User: What is the target?

Advisor: It is a Marchantia polymorpha protein containing a Maintenance of Photosystem II under High light 2 C-terminal domain. The site is a mostly helical surface mixing hydrophobic and polar side chains.

User: Here are the sequences.

Target: MPRFCLRLVSAAESIQKAVYELSKAGQALDSSDFSTASAVLGCNAWIVDVKAALSTVSKSAEEQNEADSFGTALASLQTAVSAKDTEGSKSAFVASASTLEKWSSLTGFSEQIKGL

Starting binder, a 64-residue minibinder with two helices: MSSRSAGSSAAQREAWEALARIQSELPERVTEALERGGGPEAAEALERFRRLEREFLEILRANL

Folding the sequences together gives this model.
């Protein structure tokens, strides 16, 4: 175990969980299942964990700004799902995915994992 | 009305592809590192990691 950077492995697990939870929400939105989408987005633990992971990995102001944009997109998704706003929910789902991917690209996170 | 629906569908496909790209970058290196580490804690972490990967891929296939 000492050969692992525990910070990066923990962040990868939190990000993987968020990708999975977002995919459940996106699938529920395709079926107009706001009950399931609300349940996913009401589970605060994975959201707190992924926001902390992005903050921990981010080193520059640009990286932190994109991590904050992801958090804003998630908040918009929570609000839109709560309001049963189909278009707003789908738009916020798109923003959540795209900000997370942009953050991953900016930080070179996949390359940092390679250094484990 | 109809043009917005088409734009929404294209943007949603791109979102699914973004999630897929993020997921594809996570497991290869972390899985290899966890496998090299050994021990019961590493085995448990690897099992959680691979289970979520499988569950995500099932959702992805249904939505692409």
């Amino acid at each position: 175990m000492p050969r692992f950077c525990l910070r990066l492995v923990s962040a990868a697990e939190s990000i993987q969980k968020a990708v999975y939870e977002l995919s459940k929400a996106g699938q529920a939105l395709d079926s107009s299942d706001f009950s399931t989408a609300s349940a996913v987005l009401g589970c605060n633990a994975w959201i707190v964990d992924v926001k902390a992971a992005l903050s921990t990995v981010s080193k520059s102001a640009e990286e932190q700004n994109e991590a904050d944009s992801f958090g804003t997109a998630l908040a918009s998704l929570q609000t839109a799902v709560s309001a049963k706003d189909t278009e707003g929910s789908k738009s916020a789902f798109v923003a959540s995915a795209s900000t997370l991917e942009k953050w991953s690209s900016l930080t070179g996170f996949s390359e940092q994992i390679k250094g484990l | 009305m109809s043009s917005r629906s088409a734009g929404s569908s294209a943007a949603q496909r791109e979102a699914w592809e973004a999630l897929a790209r993020i997921q594809s970058e996570l497991p290869e290196r972390v899985t290899e590192a966890l496998e090299r580490g050994g021990g019961p804690e590493a085995a448990e972490a690897l099992e959680r990691f691979r289970r979520l990967e499988r569950e995500f891929l099932e959702i992805l296939r249904a939505n692409l």

How should I read the results?

Advisor: All structures and binding effects are computed estimates, and none has been tested experimentally. Each design adds substitutions to the best binder so far and is compared with it.

User: What do Arg36Gln and Glu55Asp do? Binder Arg36 grazes target Leu116, and Glu55 rests against target Tyr20 and hydrogen-bonds to it.

Advisor: The predicted effect is neutral, so neither is kept. Gln36 still grazes Leu116, while the shorter Asp55 touches Tyr20 without the hydrogen bond. That bond may be dispensable, or offset by a new one from binder Glu25 to target Ser110.

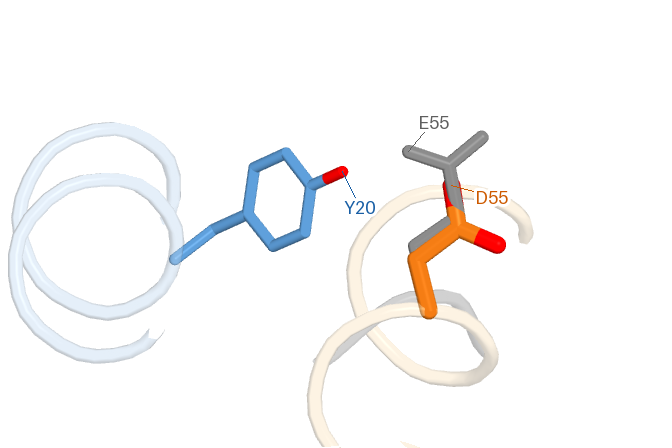
Glu55Asp beside target Tyr20, with the old side chain gray, the new one orange and the target blue. In every panel, a dashed line is a polar contact in that particular model; the text follows the consensus of the predictions, so the two can differ.

User: What about Leu34Met and Glu53Phe? Binder Leu34 has no lasting target contact, and Glu53 only brushes target Gln16.

Advisor: The predicted effect is strongly negative, and the binder has no reliable placement. The original contacts are too sparse to explain this.

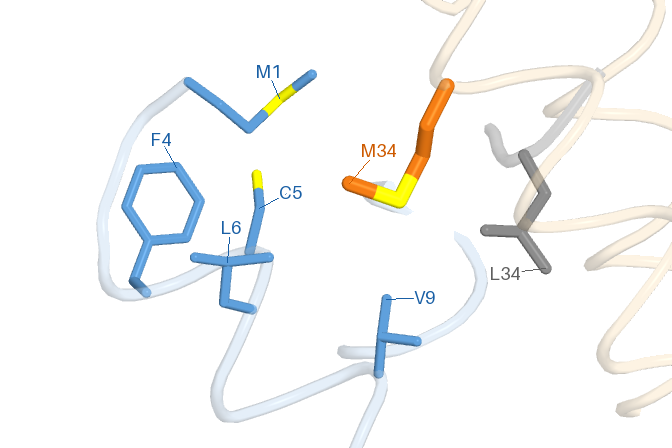
Leu34Met with target Phe4, Cys5, Leu6 and Val9.

User: And Ala33Ile with Ile59Tyr? Binder Ala33 skims target Leu116, while Ile59 sits against target Tyr20, Ser23, Lys24 and Gln27.

Advisor: This pair has a large negative predicted effect, leaving the binding geometry uncertain. Tyrosine may be too bulky for the space Ile59 fills, though Ile33 could also contribute.

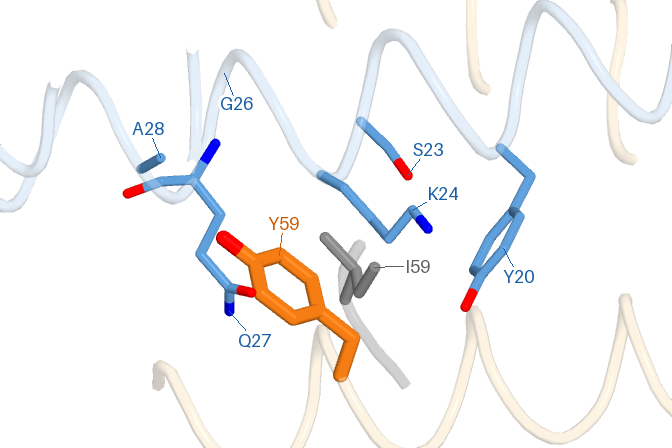
Ile59Tyr overlaid on the earlier pose, near target Tyr20, Ser23, Lys24 and Gln27.

User: Next come Leu19Phe and Arg21Tyr. Binder Leu19 nestles among target Val19, Leu22, Phe93 and Ala97, and Arg21 forms a salt bridge with target Glu101.

Advisor: The predicted effect is sharply negative, with no dependable model of the complex. A rigid ring may crowd the hydrophobic hollow, and tyrosine cannot form the salt bridge. Either could matter.

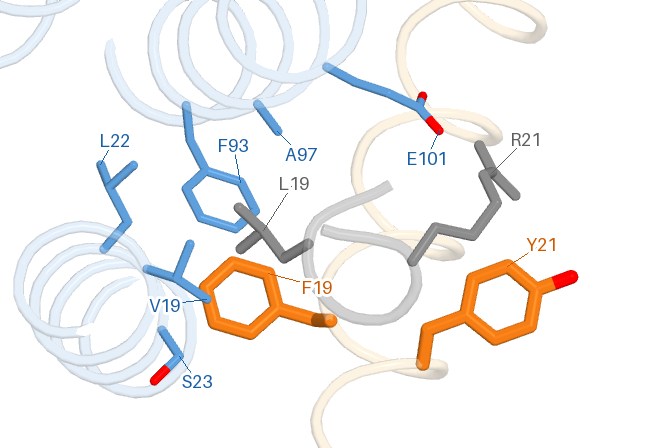
Leu19Phe and Arg21Tyr overlaid on the earlier pose, with target Val19, Leu22, Phe93, Ala97 and Glu101.

User: How do Leu19Met and Arg36Met fare, changing that same leucine and the arginine near target Leu116?

Advisor: Their predicted effect is negative. Met19 keeps leucine's partners and adds target Ser23, but Met36 has no consistent contact, and binder Ala18 loses target Ala97. Branched leucine may fit the hollow better, although its role is not isolated.

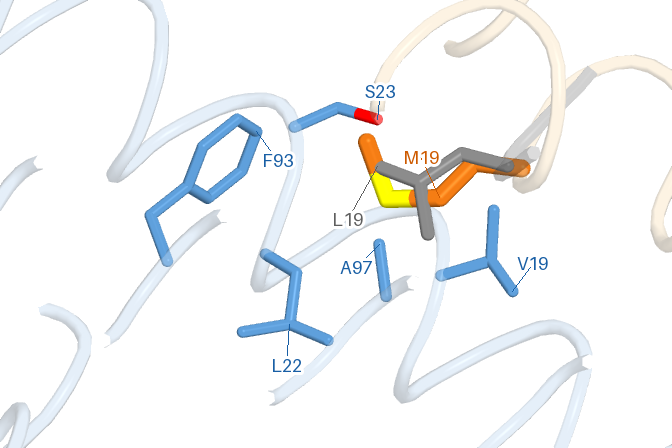
Leu19Met among target Val19, Leu22, Ser23, Phe93 and Ala97.

User: What about Ala42Trp and Asn63Asp? Binder Ala42 makes no stable target contact, and Asn63 lightly touches target Gln27 and Asp30.

Advisor: Here the predicted effect is heavily negative, and no convincing arrangement emerges. Asp63 might repel target Asp30, or the large tryptophan might disturb the binder's fold.

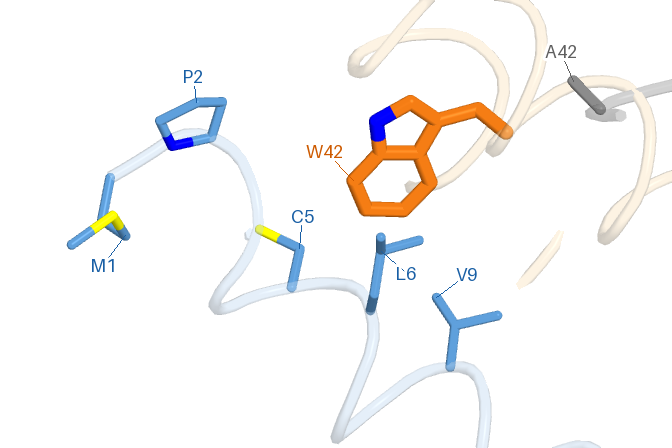
Ala42Trp with target Pro2, Cys5, Leu6 and Val9.

User: And Trp16Tyr with Gln23Arg? Binder Trp16 lies across target Ser23, Gly26, Gln27 and Phe93, while Gln23 grazes target Gln16 and Val19.

Advisor: A strongly negative effect is predicted, with the binder's position unresolved. Glycine leaves room for a broad ring, which tyrosine may fill less well than tryptophan. The long, charged Arg23 is another possible cause.

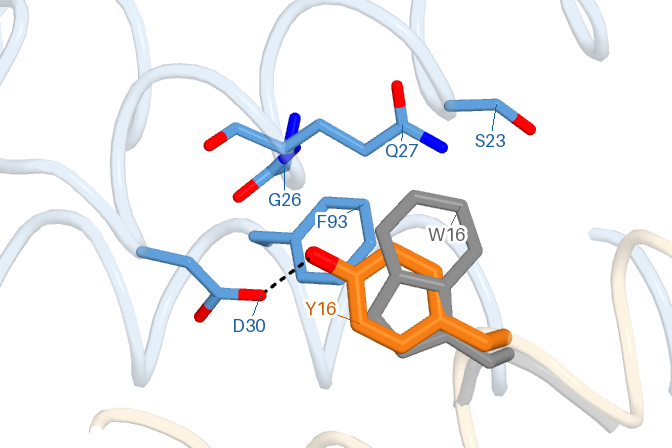
Trp16Tyr near target Ser23, Gly26, Gln27 and Phe93.

User: What happens with Ala18Pro and Phe49Leu? Binder Ala18 touches target Ala97 and Glu101. Phe49 covers target Ala12, Glu13 and Gln16, with a backbone hydrogen bond to Gln16.

Advisor: The predicted effect is very negative, and the modeled docking is unreliable. Proline tends to break helices and leucine offers less surface than phenylalanine, so both are suspects.

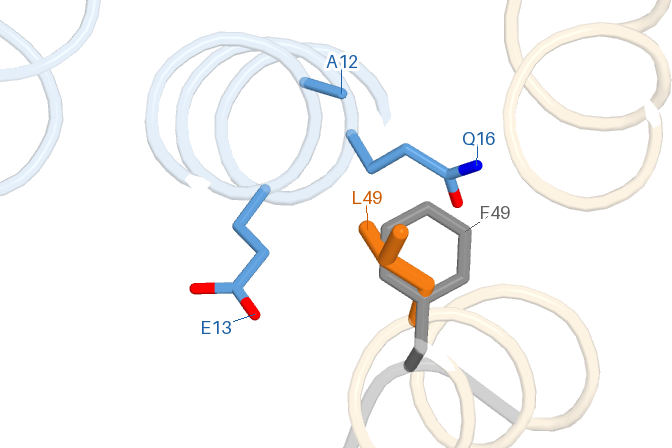
Phe49Leu beside target Ala12, Glu13 and Gln16.

User: What about Arg29Gln and Asn63Val? Binder Arg29 leans on target Ile113 and Lys114, and Asn63 brushes target Gln27 and Asp30.

Advisor: The predicted effect is positive, making this the best design so far. Gln29 keeps both neighbors and adds target Ser110, and Val63 settles against Gln27, although binder Ala18 loses target Ala97. Removing a positive charge beside Lys114 probably relieves repulsion, and valine's closer contact may help too.

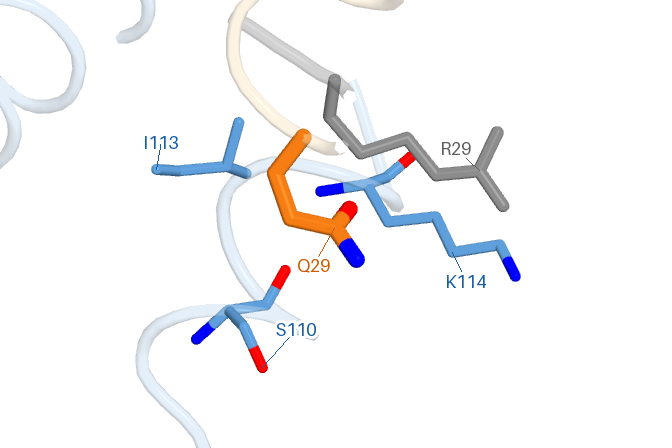
Arg29Gln with target Ser110, Ile113 and Lys114.

User: From there, what do Glu55Tyr and Val63Leu do? Binder Glu55 hydrogen-bonds to target Tyr20, and Val63 rests on target Gln27.

Advisor: They have a large negative predicted effect and yield no trustworthy placement. Both add bulk, so crowding is plausible, but the cause is unclear.

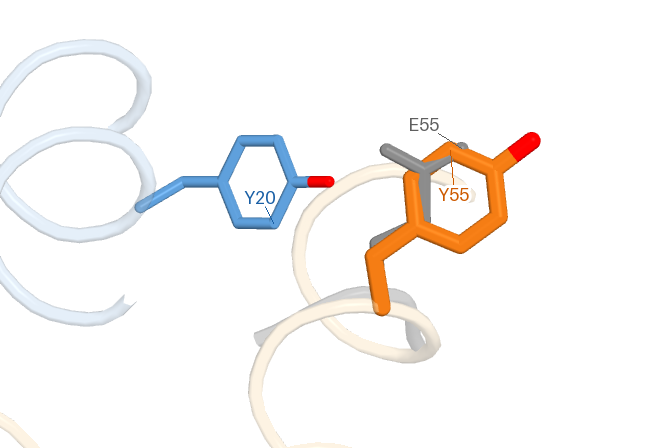
Glu55Tyr beside target Tyr20.

User: And Glu25Arg with Leu26Ile? Binder Glu25 skims target Ser110, while Leu26 contacts target Ala12, Ile15, Gln16 and Phe109.

Advisor: The predicted effect is positive, and both join the best design so far. Arg25 forms a salt bridge with target Glu101, hydrogen-bonds to its backbone and to Ser104, and lies against Ser104 and Ser105. Ile26 trades Gln16 for Ser104, while binder Gln29 shifts from target Ile113 and Lys114 toward Phe109. Placing a positive charge by Glu101 is the likeliest benefit, though isoleucine may share the credit.

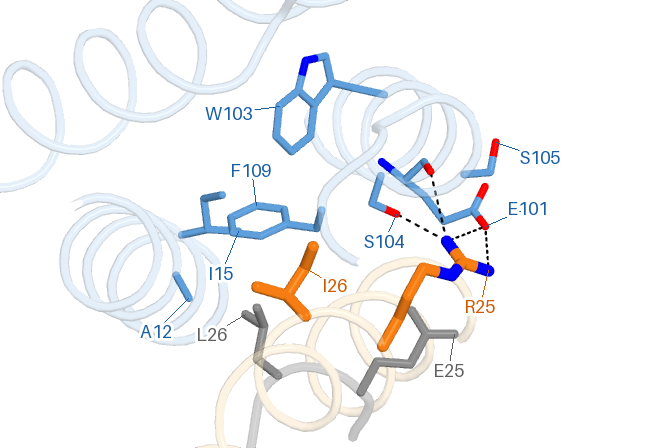
Leu26Ile and Glu25Arg with target Ala12, Ile15, Glu101, Ser104, Ser105 and Phe109.

User: How about Ile22Tyr and Val30Leu? Binder Ile22 fits against target Val19, Leu100 and Glu101, and Val30 against target Ala12, Phe109 and Ile113.

Advisor: For these, the predicted effect is severely negative, with no credible bound arrangement. Both enlarge side chains in largely hydrophobic spots, which may push the helix off the target.

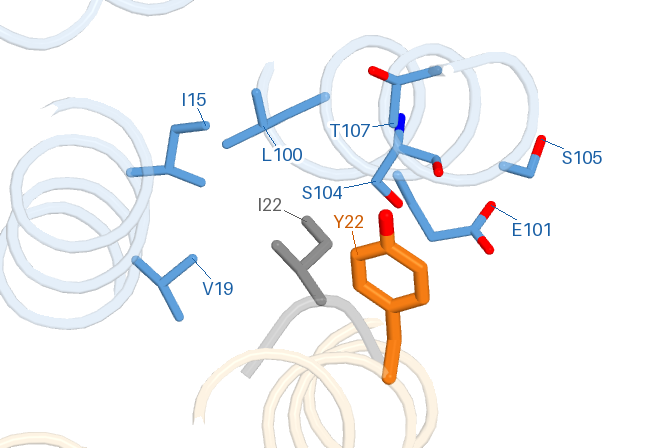
Ile22Tyr overlaid on the earlier pose, near target Ile15, Val19, Leu100 and Glu101.

User: What about Arg21Tyr with Glu55Ile? Binder Arg21 touches target Glu101 and forms a salt bridge with it, and Glu55 lies against target Tyr20.

Advisor: The predicted effect is negative. Ile55 still meets Tyr20, but Tyr21 only grazes target Glu101 and Ser104, and binder Arg25 loses its salt bridge and hydrogen bonds. Disruption of this polar network probably matters, consistent with the earlier design containing Tyr21, although neither tests it alone.

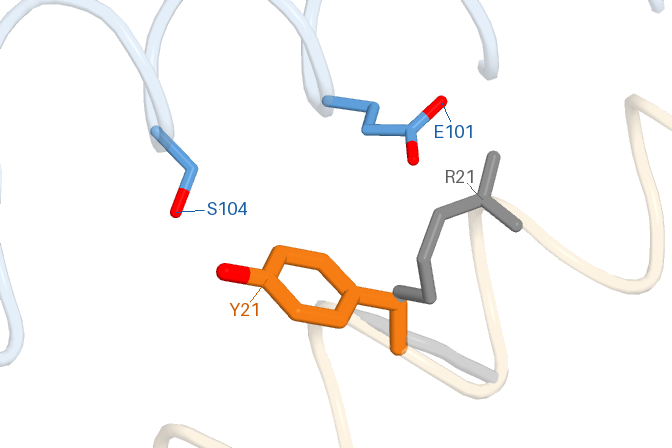
Arg21Tyr near target Glu101 and Ser104.

User: And Pro27Met with Leu52Met? Binder Pro27 touches target Gln16, and Leu52 contacts target Gln16, Lys17 and Tyr20.

Advisor: This pair's predicted effect is positive, so it becomes the best design so far. Met27 only brushes Gln16, and Met52 keeps Gln16 and Tyr20 but leaves Lys17. Binder Gln23 now hydrogen-bonds to Gln16 and Ile26 touches it, while Arg25 loses its bond to the backbone of target Glu101. Replacing proline may let the helix settle better, or flexible Met52 may make room around Gln16.

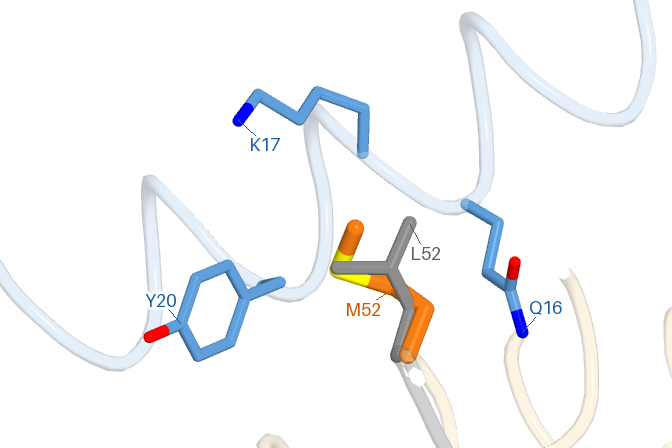
Leu52Met with target Gln16, Lys17 and Tyr20.

User: What do Glu44Ala and Val63Gln do? Binder Glu44 has no regular target partner, and Val63 sits against target Gln27.

Advisor: Essentially no change is predicted, and neither is retained. Ala44 also lacks a partner, and Gln63 keeps the Gln27 contact, suggesting that position 63 need not be hydrophobic.

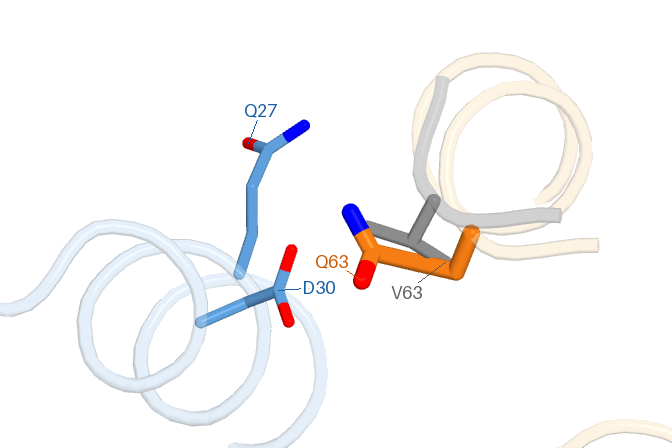
Val63Gln near target Gln27 and Asp30.

User: And Ala33Arg with Phe49Tyr? Binder Ala33 touches target Leu116. Phe49 covers target Val9, Ala12, Glu13 and Gln16, with its backbone bonded to Gln16.

Advisor: The predicted effect is neutral, leaving the best design so far unchanged. Arg33 leaves Leu116 and skims target Ile113 and Lys114. Tyr49 loses Val9, keeps the rest and adds a hydrogen bond to the backbone of Glu13. Gains and losses may cancel, and either ring seems acceptable.

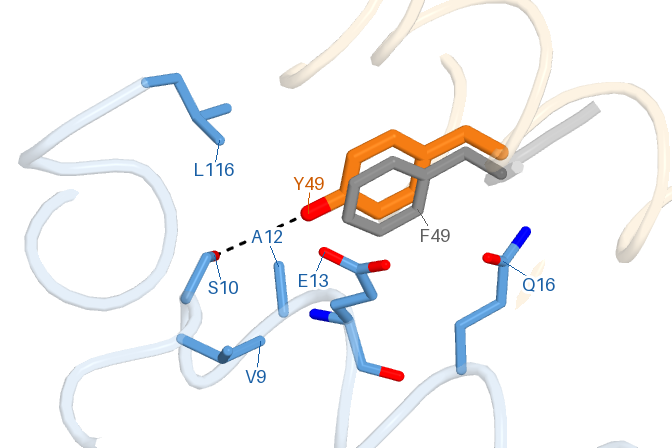
Phe49Tyr with target Val9, Ala12, Glu13 and Gln16.

User: Which design is best overall?

Advisor: The one carrying Glu25Arg, Leu26Ile, Pro27Met, Arg29Gln, Leu52Met and Asn63Val. It is predicted to be far better than the start, with a confidently modeled interface.

Final binder: MSSRSAGSSAAQREAWEALARIQSRIMEQVTEALERGGGPEAAEALERFRRMEREFLEILRAVL

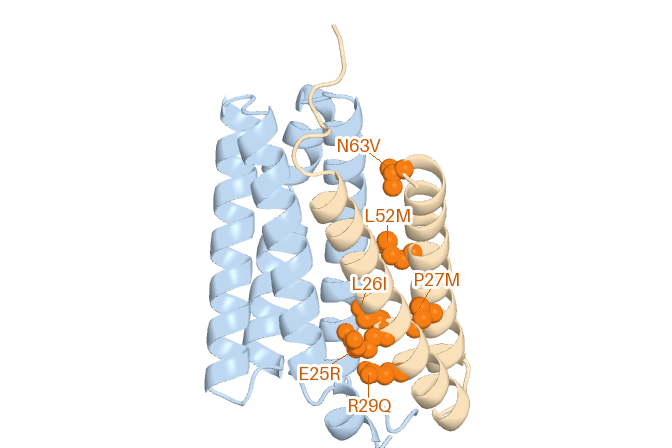
The final complex, with the target pale blue, the binder pale orange and the changed side chains as orange spheres.

User: So what does this target want from a binder?

Advisor: The predictions favor a snug hydrophobic core, though paired substitutions leave individual roles uncertain. Binder Trp16 supplies a broad ring over target Gly26 and Phe93, while aliphatic Leu19, Ile22 and Ile26 follow the surface formed by target Ile15, Val19, Leu22, Ala97 and Leu100. On the second helix, an aromatic residue at 49 covers target Ala12 and Glu13, and Met52, Phe56 and Ile59 line the stretch from target Gln16 to Gln27.

Around that core, they favor matched polar chemistry: binder Arg21 and Arg25 by target Glu101, Arg48 by target Glu13, Gln23 bonded to target Gln16, and a neutral residue at 29 near target Lys114. Valine or glutamine suits binder position 63.

They argue against aromatic rings at binder positions 19, 21, 22, 55 and 59, against proline within the first helix, and against placing like charges together across the interface.